The target is a DUF86 domain-containing protein from Pseudomonadota: MQPEARNPAYLWDMLQAAREVEAMLEDHDLPAFLANRVLLLATERSVEIIGEAARRVSTSYRDAHPEIPWRKIIGQRNILTHEYGQIDHELLYKTVAEDIPVLIMQIQDLLPPLEGES

The starting design is a 66-residue minibinder: MSREELERRFDELLRRVLEKGKEKDDKKYVDAYFTGAGAIAEAETDEELDEVYREGSREYRALLAQ

The predicted pose of the binder on its target:
Amino acid sequence: MQPEARNPAYLWDMLQAAREVEAMLEDHDLPAFLANRVLLLATERSVEIIGEAARRVSTSYRDAHPEIPWRKIIGQRNILTHEYGQIDHELLYKTVAEDIPVLIMQIQDLLPPLEGES
Amino acid sequence: MSREELERRFDELLRRVLEKGKEKDDKKYVDAYFTGAGAIAEAETDEELDEVYREGSREYRALLAQ
Repeated sequence: MQPEARNPAYLWDMLQAAREVEAMLEDHDLPAFLANRVLLLATERSVEIIGEAARRVSTSYRDAHPEIPWRKIIGQRNILTHEYGQIDHELLYKTVAEDIPVLIMQIQDLLPPLEGES
Repeated sequence: MSREELERRFDELLRRVLEKGKEKDDKKYVDAYFTGAGAIAEAETDEELDEVYREGSREYRALLAQ
């Protein structure tokens, strides 16, 4: 299978995980997030899913779409999986809350209009 | 310069970038922190990794000097 032929599936994986974490955080401010271990772990997992899918998008596609911060997204996953520093859950919350809504819109603009938008 | 030394210098600069981002509450530094971690993750060969360390260290040093 051609690498570029798989790119839409990876983008869809990113979008789905981004929408899920957005929904999970919608009703939680920072103190509520920090107090909810299930939410902490679910958010970490969602970021891992997004970053892994982003890493699998072909390099040529990523270079052609610099509006998406590919390296940052991949790096967020990398920090979570390597433990080179202490996981800063306040930083995780702030970054996800700020970046995920923008990422959703960016990916939606790249996917085919299969949602019946005409 | 050995890869171990390149890595050590890069990691120190990366840590300082994150610290400055938290101190100044400035997304630019936090974004640079994660972008550097992503560049490490994308490297597929030892040569690519060495270049990531060299280029990243140069960029972070410049960023911290602002």

The site is mostly helical. The target offers hydrophobic side chains at I74, I79 and L91, positive charges including R62, R71, K72, R77 and K94, and negative ones at D88, E98 and D99. The binder meets this surface mainly with its second helix. All structures and binding changes here are computed, not measured. Each candidate is built from the best design so far, called the reference, and compared with it.

Y33W, on helix 2, is predicted to be tolerated, with no clear gain. Tyrosine and tryptophan both rest against the target's I79, so the larger ring finds no new partner. Other contacts shift in both directions, and the reference keeps its tyrosine.

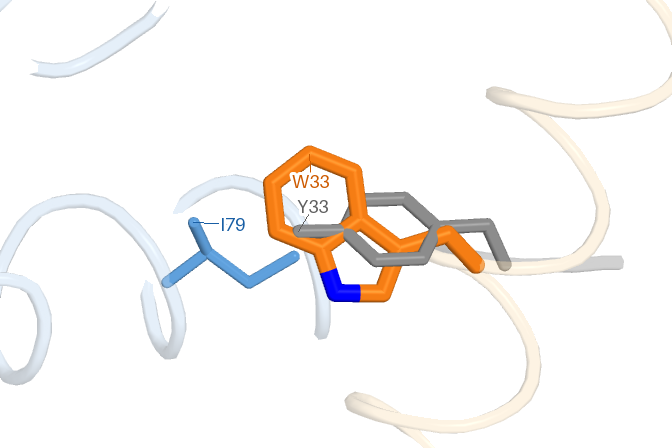
Y33W beside the target's I79, with the old side chain in gray, the new one in orange and target residues in blue. Each close-up shows one of several predicted models, with close polar atoms joined by dashes; a bond that most other predictions lack is treated as absent in the text.

A37H outperforms the reference in silico and is carried forward. The alanine, one turn further along helix 2, lies against the target's G75 and I79. Histidine keeps both contacts and adds a hydrogen bond to the target's N78, a plausible source of the gain, since alanine's methyl group cannot make one.

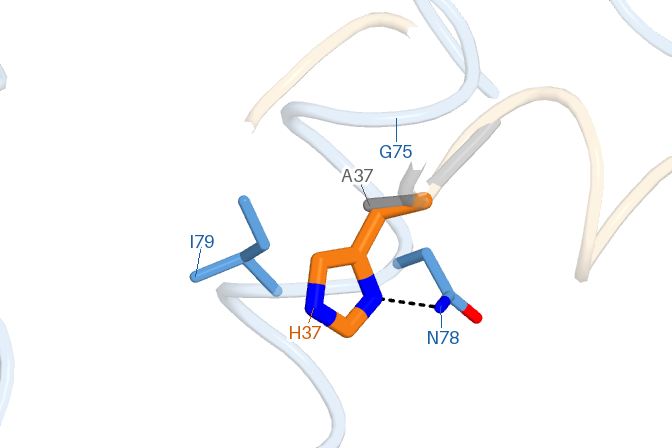
A37H with the target's G75, N78 and I79.

D31P is predicted to be very damaging. The aspartate forms a salt bridge with the target's K72, and with proline there the binder cannot be placed reliably. Proline removes both the charge and a backbone hydrogen bond donor, so it may disturb helix 2 as well.

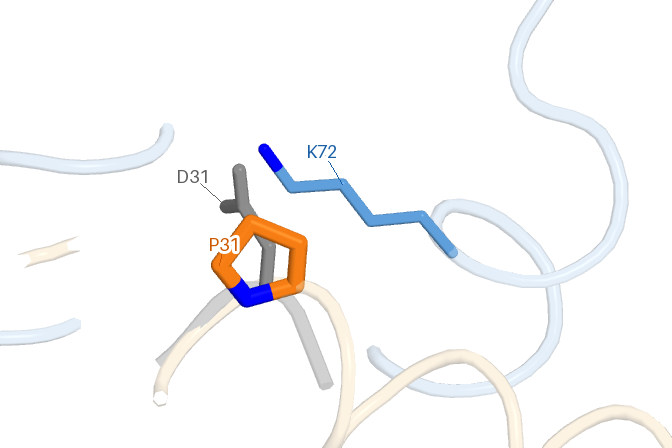
D31P laid onto the earlier design's pose, beside the target's K72.

G38V makes the design far less likely to bind, by the model. This helix 2 glycine only grazes the target's R71, I74 and G75, and the valine variant has no dependable bound arrangement. The helices may approach too closely here to admit a branched side chain.

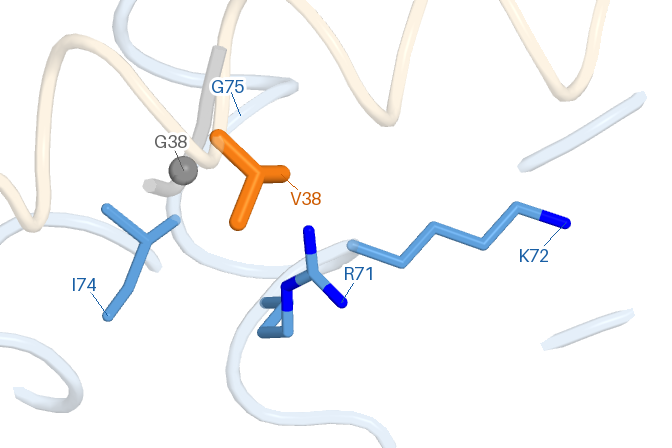
G38V with the target's R71, K72, I74 and G75.

G38H also underperforms by a wide margin in silico. Glycine's light contact again gives way to an uncertain placement. Histidine is flatter and more polar than valine, which suggests that the trouble is bulk itself.

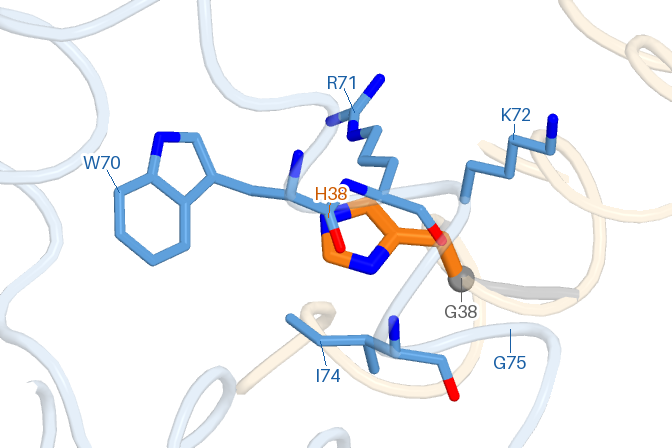
G38H laid onto the earlier design's pose, near the target's W70, R71, K72, I74 and G75.

With A41H, the modelled interface deteriorates. Alanine, late in helix 2, sits against the target's N78, whereas histidine touches the target's I74, and the binder's H37 loses contact with the target's G75. Two histidines a turn apart may crowd each other.

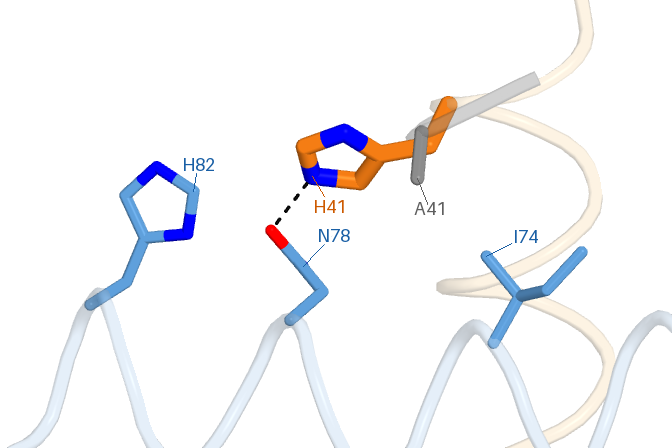
A41H with the target's I74, N78 and H82.

V30R/L64K is predicted to bind more tightly, and both substitutions join the reference. Early in helix 2, arginine preserves valine's contact with the target's L91 and reaches its E98 for a salt bridge, despite the target's positive K94 nearby. The binder's D25 also pairs with that lysine, and binder Y33 gains contact with L91 as binder L18 loses it. Position 64, on helix 3, makes no steady contact before or after, so arginine is the likelier contributor, though neither substitution is tested alone.

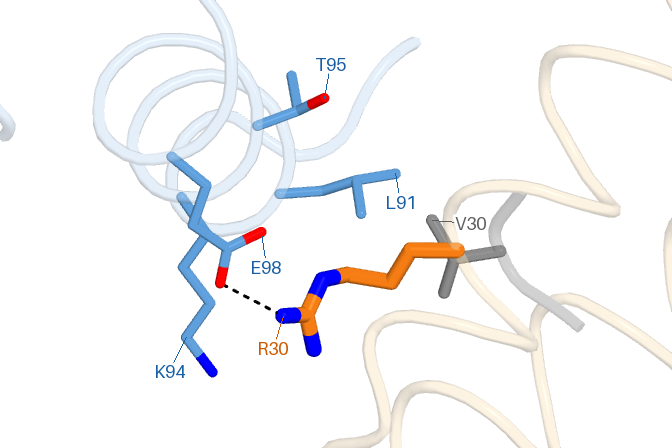
V30R with the target's L91, K94, T95 and E98.

G38D is predicted to be severely damaging. An acid might seem a good match for the target's R71, which glycine brushes, yet no convincing complex emerges. Hydrophobic, aromatic and acidic replacements all fare alike, pointing to a lack of room.

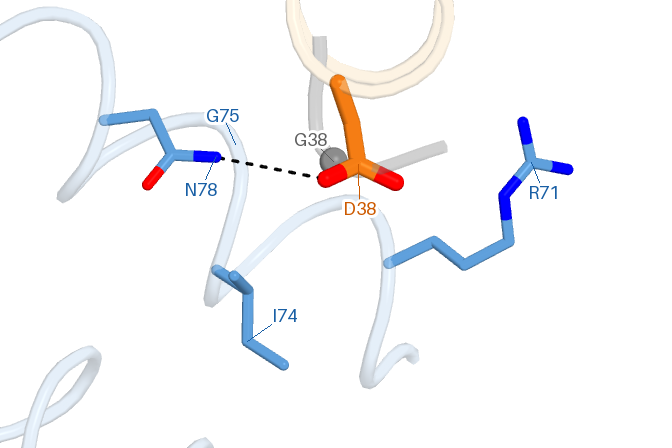
G38D with the target's R71, I74, G75 and N78.

The D31K candidate is predicted to bind much more weakly. Aspartate pairs with the target's K72 but also lies near its D99, so either charge has a potential partner. Lysine, however, hardly reaches K72 and forms no bridge to D99, while the salt bridges from binder K27 to target D99 and binder D25 to target K94 disappear. Reversing one charge seems to upset a wider network.

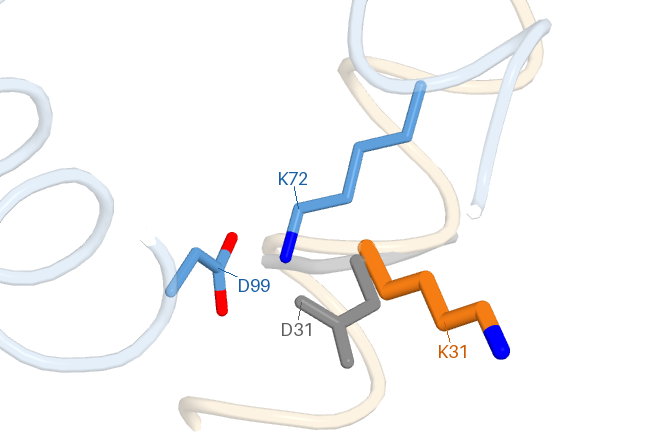
D31K with the target's K72 and D99.

R30K underperforms in silico. Lysine keeps the charge and the contact with the target's L91 but loses the salt bridge to its E98, and the binder's D25 parts from the target's K94. Arginine's longer reach and broad guanidinium group probably matter here.

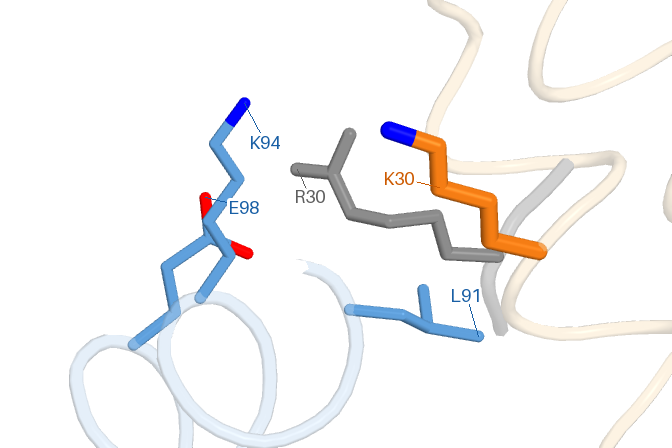
R30K with the target's L91, K94 and E98.

Y33F/F34H is less likely to bind, by the model. Position 33 still touches the target's I79 and L91 without its hydroxyl. The binder's F34 nestles among the target's K72, Q76, I79, I87, L91 and T95, and histidine lets go of both isoleucines. A smaller, more polar ring in this partly hydrophobic patch is the likely cost, although the two effects cannot be separated.

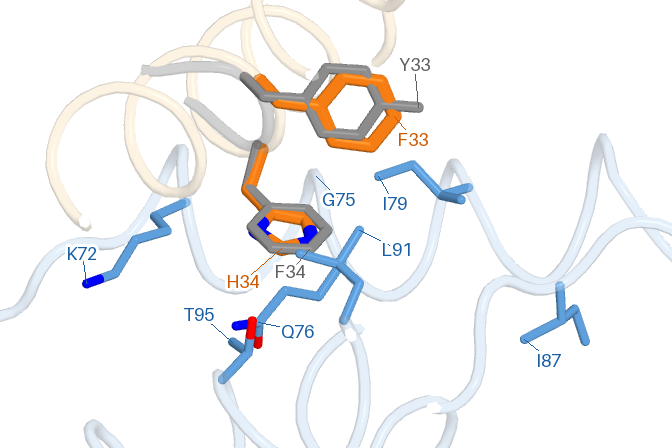
Y33F/F34H with target residues including K72, Q76, I79, I87, L91 and T95.

With K22I/A39L, the modelled interface deteriorates sharply. In the reference, K22 on helix 1 forms a salt bridge with the target's D88, and A39 on helix 2 rests against the target's R71. The candidate's position on the target is uncertain, and the lost charge, the bulkier leucine or both could be responsible.

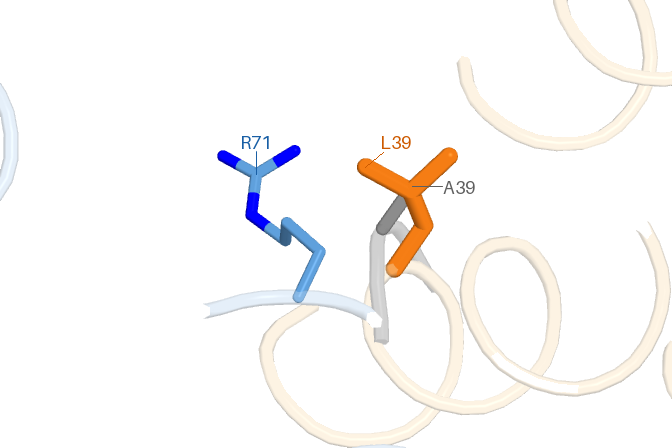
A39L beside the target's R71.

R30P/F34W is predicted to be highly damaging. Proline gives up the salt bridge to the target's E98 and only skims its L91. Tryptophan retains most of phenylalanine's neighbours, adding the target's L92 and a hydrogen bond to its T95. Helix 1 makes new contacts with the target's Y84 and Q86, hinting that the binder has shifted. Proline may distort helix 2, but tryptophan's own effect remains unknown.

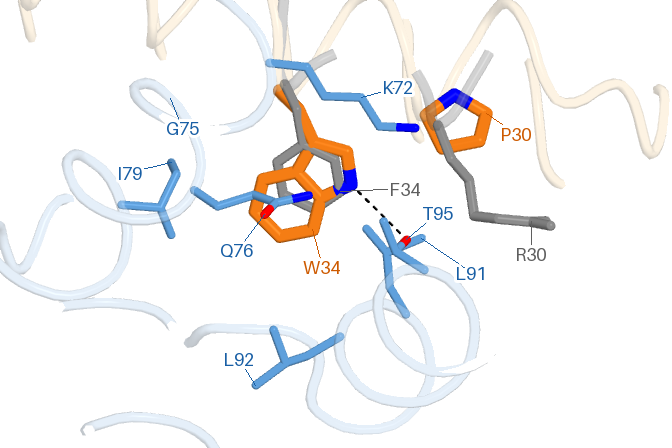
R30P/F34W with target residues including K72, Q76, I79, L91, L92 and T95.

D25W, in the loop before helix 2, is predicted to weaken binding. Aspartate's salt bridge to the target's K94 is exchanged for a ring spread across the target's D88, E90, L91 and K94, and the binder's K22 loses its bridge to D88. On such a charged surface, broader contact apparently does not repay the lost ion pairs.

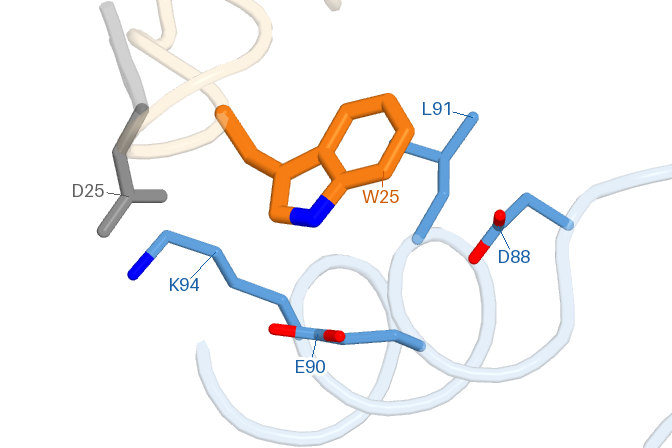
D25W with the target's D88, E90, L91 and K94.

Y33R underperforms heavily in silico. Tyrosine touches the target's I79 and L91, while arginine keeps I79, leaves L91 and forms a salt bridge with the target's E83. Meanwhile, binder K22 loses its bridge to target D88, and binder F34 its contact with target I87. The new pairing may come at the expense of the wider fit.

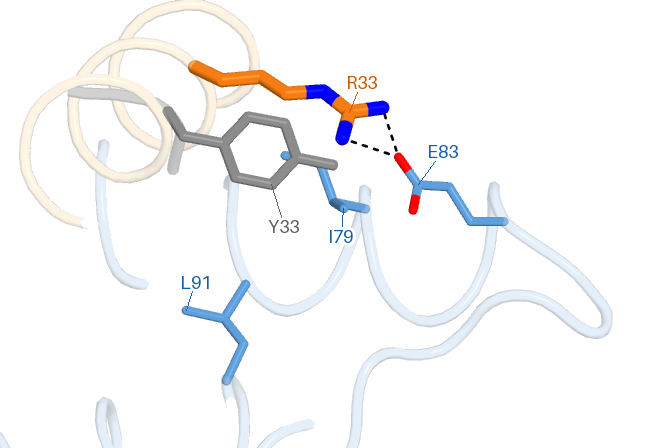
Y33R with the target's I79, E83 and L91.

K27H is far less likely to bind, by the model. Near the start of helix 2, lysine forms a salt bridge with the target's D99 despite lying close to its K72. Histidine, shorter and mostly neutral, merely brushes the target's E98. The bridge appears to be worth much more than any relief from repulsion.

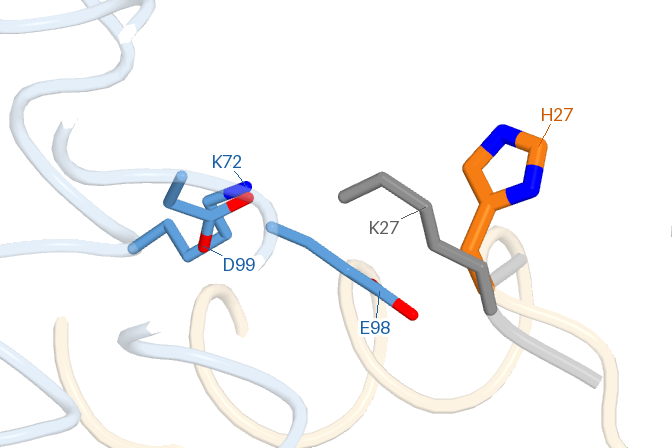
K27H with the target's K72, E98 and D99.

A41E is predicted to be advantageous and is kept. Glutamate trades alanine's contact with the target's N78 for one with its I74, plus a salt bridge to its R77. Histidine also reaches I74 from here yet underperforms, so the charge pairing is the likelier explanation. Elsewhere, binder L18, F34 and T35 gain contacts with target L91, G75 and R71, respectively, while binder Y33 leaves target I79 and L91, and F34 leaves target I87.

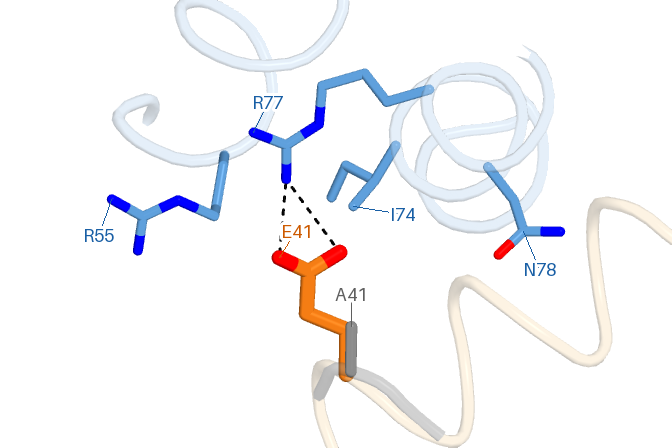
A41E with the target's R55, I74, R77 and N78.

The best design overall carries V30R/A37H/A41E/L64K and far outperforms the start in silico, with a confidently predicted interface: MSREELERRFDELLRRVLEKGKEKDDKKYRDAYFTGHGAIEEAETDEELDEVYREGSREYRALKAQ

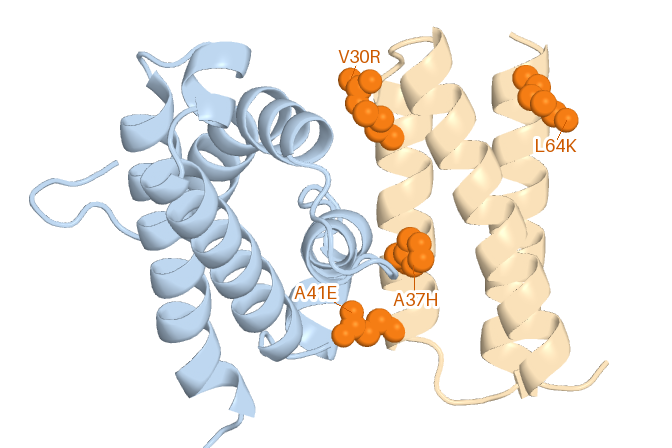
The final complex, with the target in pale blue, the binder in pale orange and side chains that differ from the start as orange spheres.

Against this target, the predictions favor a closely fitting helix with a hydrophobic centre and matched charges around it. On the binder, that means phenylalanine at 34 against the target's I79 and L91, glycine at 38 where space seems tight, and histidine at 37 beside the target's N78, although its hydrogen bond comes and goes between models.

The favored charges are binder acids D25, D31 and E41 facing target K94, K72 and R77, and binder bases K27 and R30 facing target D99 and E98, with arginine preferred to lysine at 30. The final model also pairs binder K22 with target D88, binder E42 with target R62 and R71, and binder E55 with R71, though none is tested alone. The predictions argue against side chains at 38, proline in helix 2, and extra contacts bought by breaking existing salt bridges.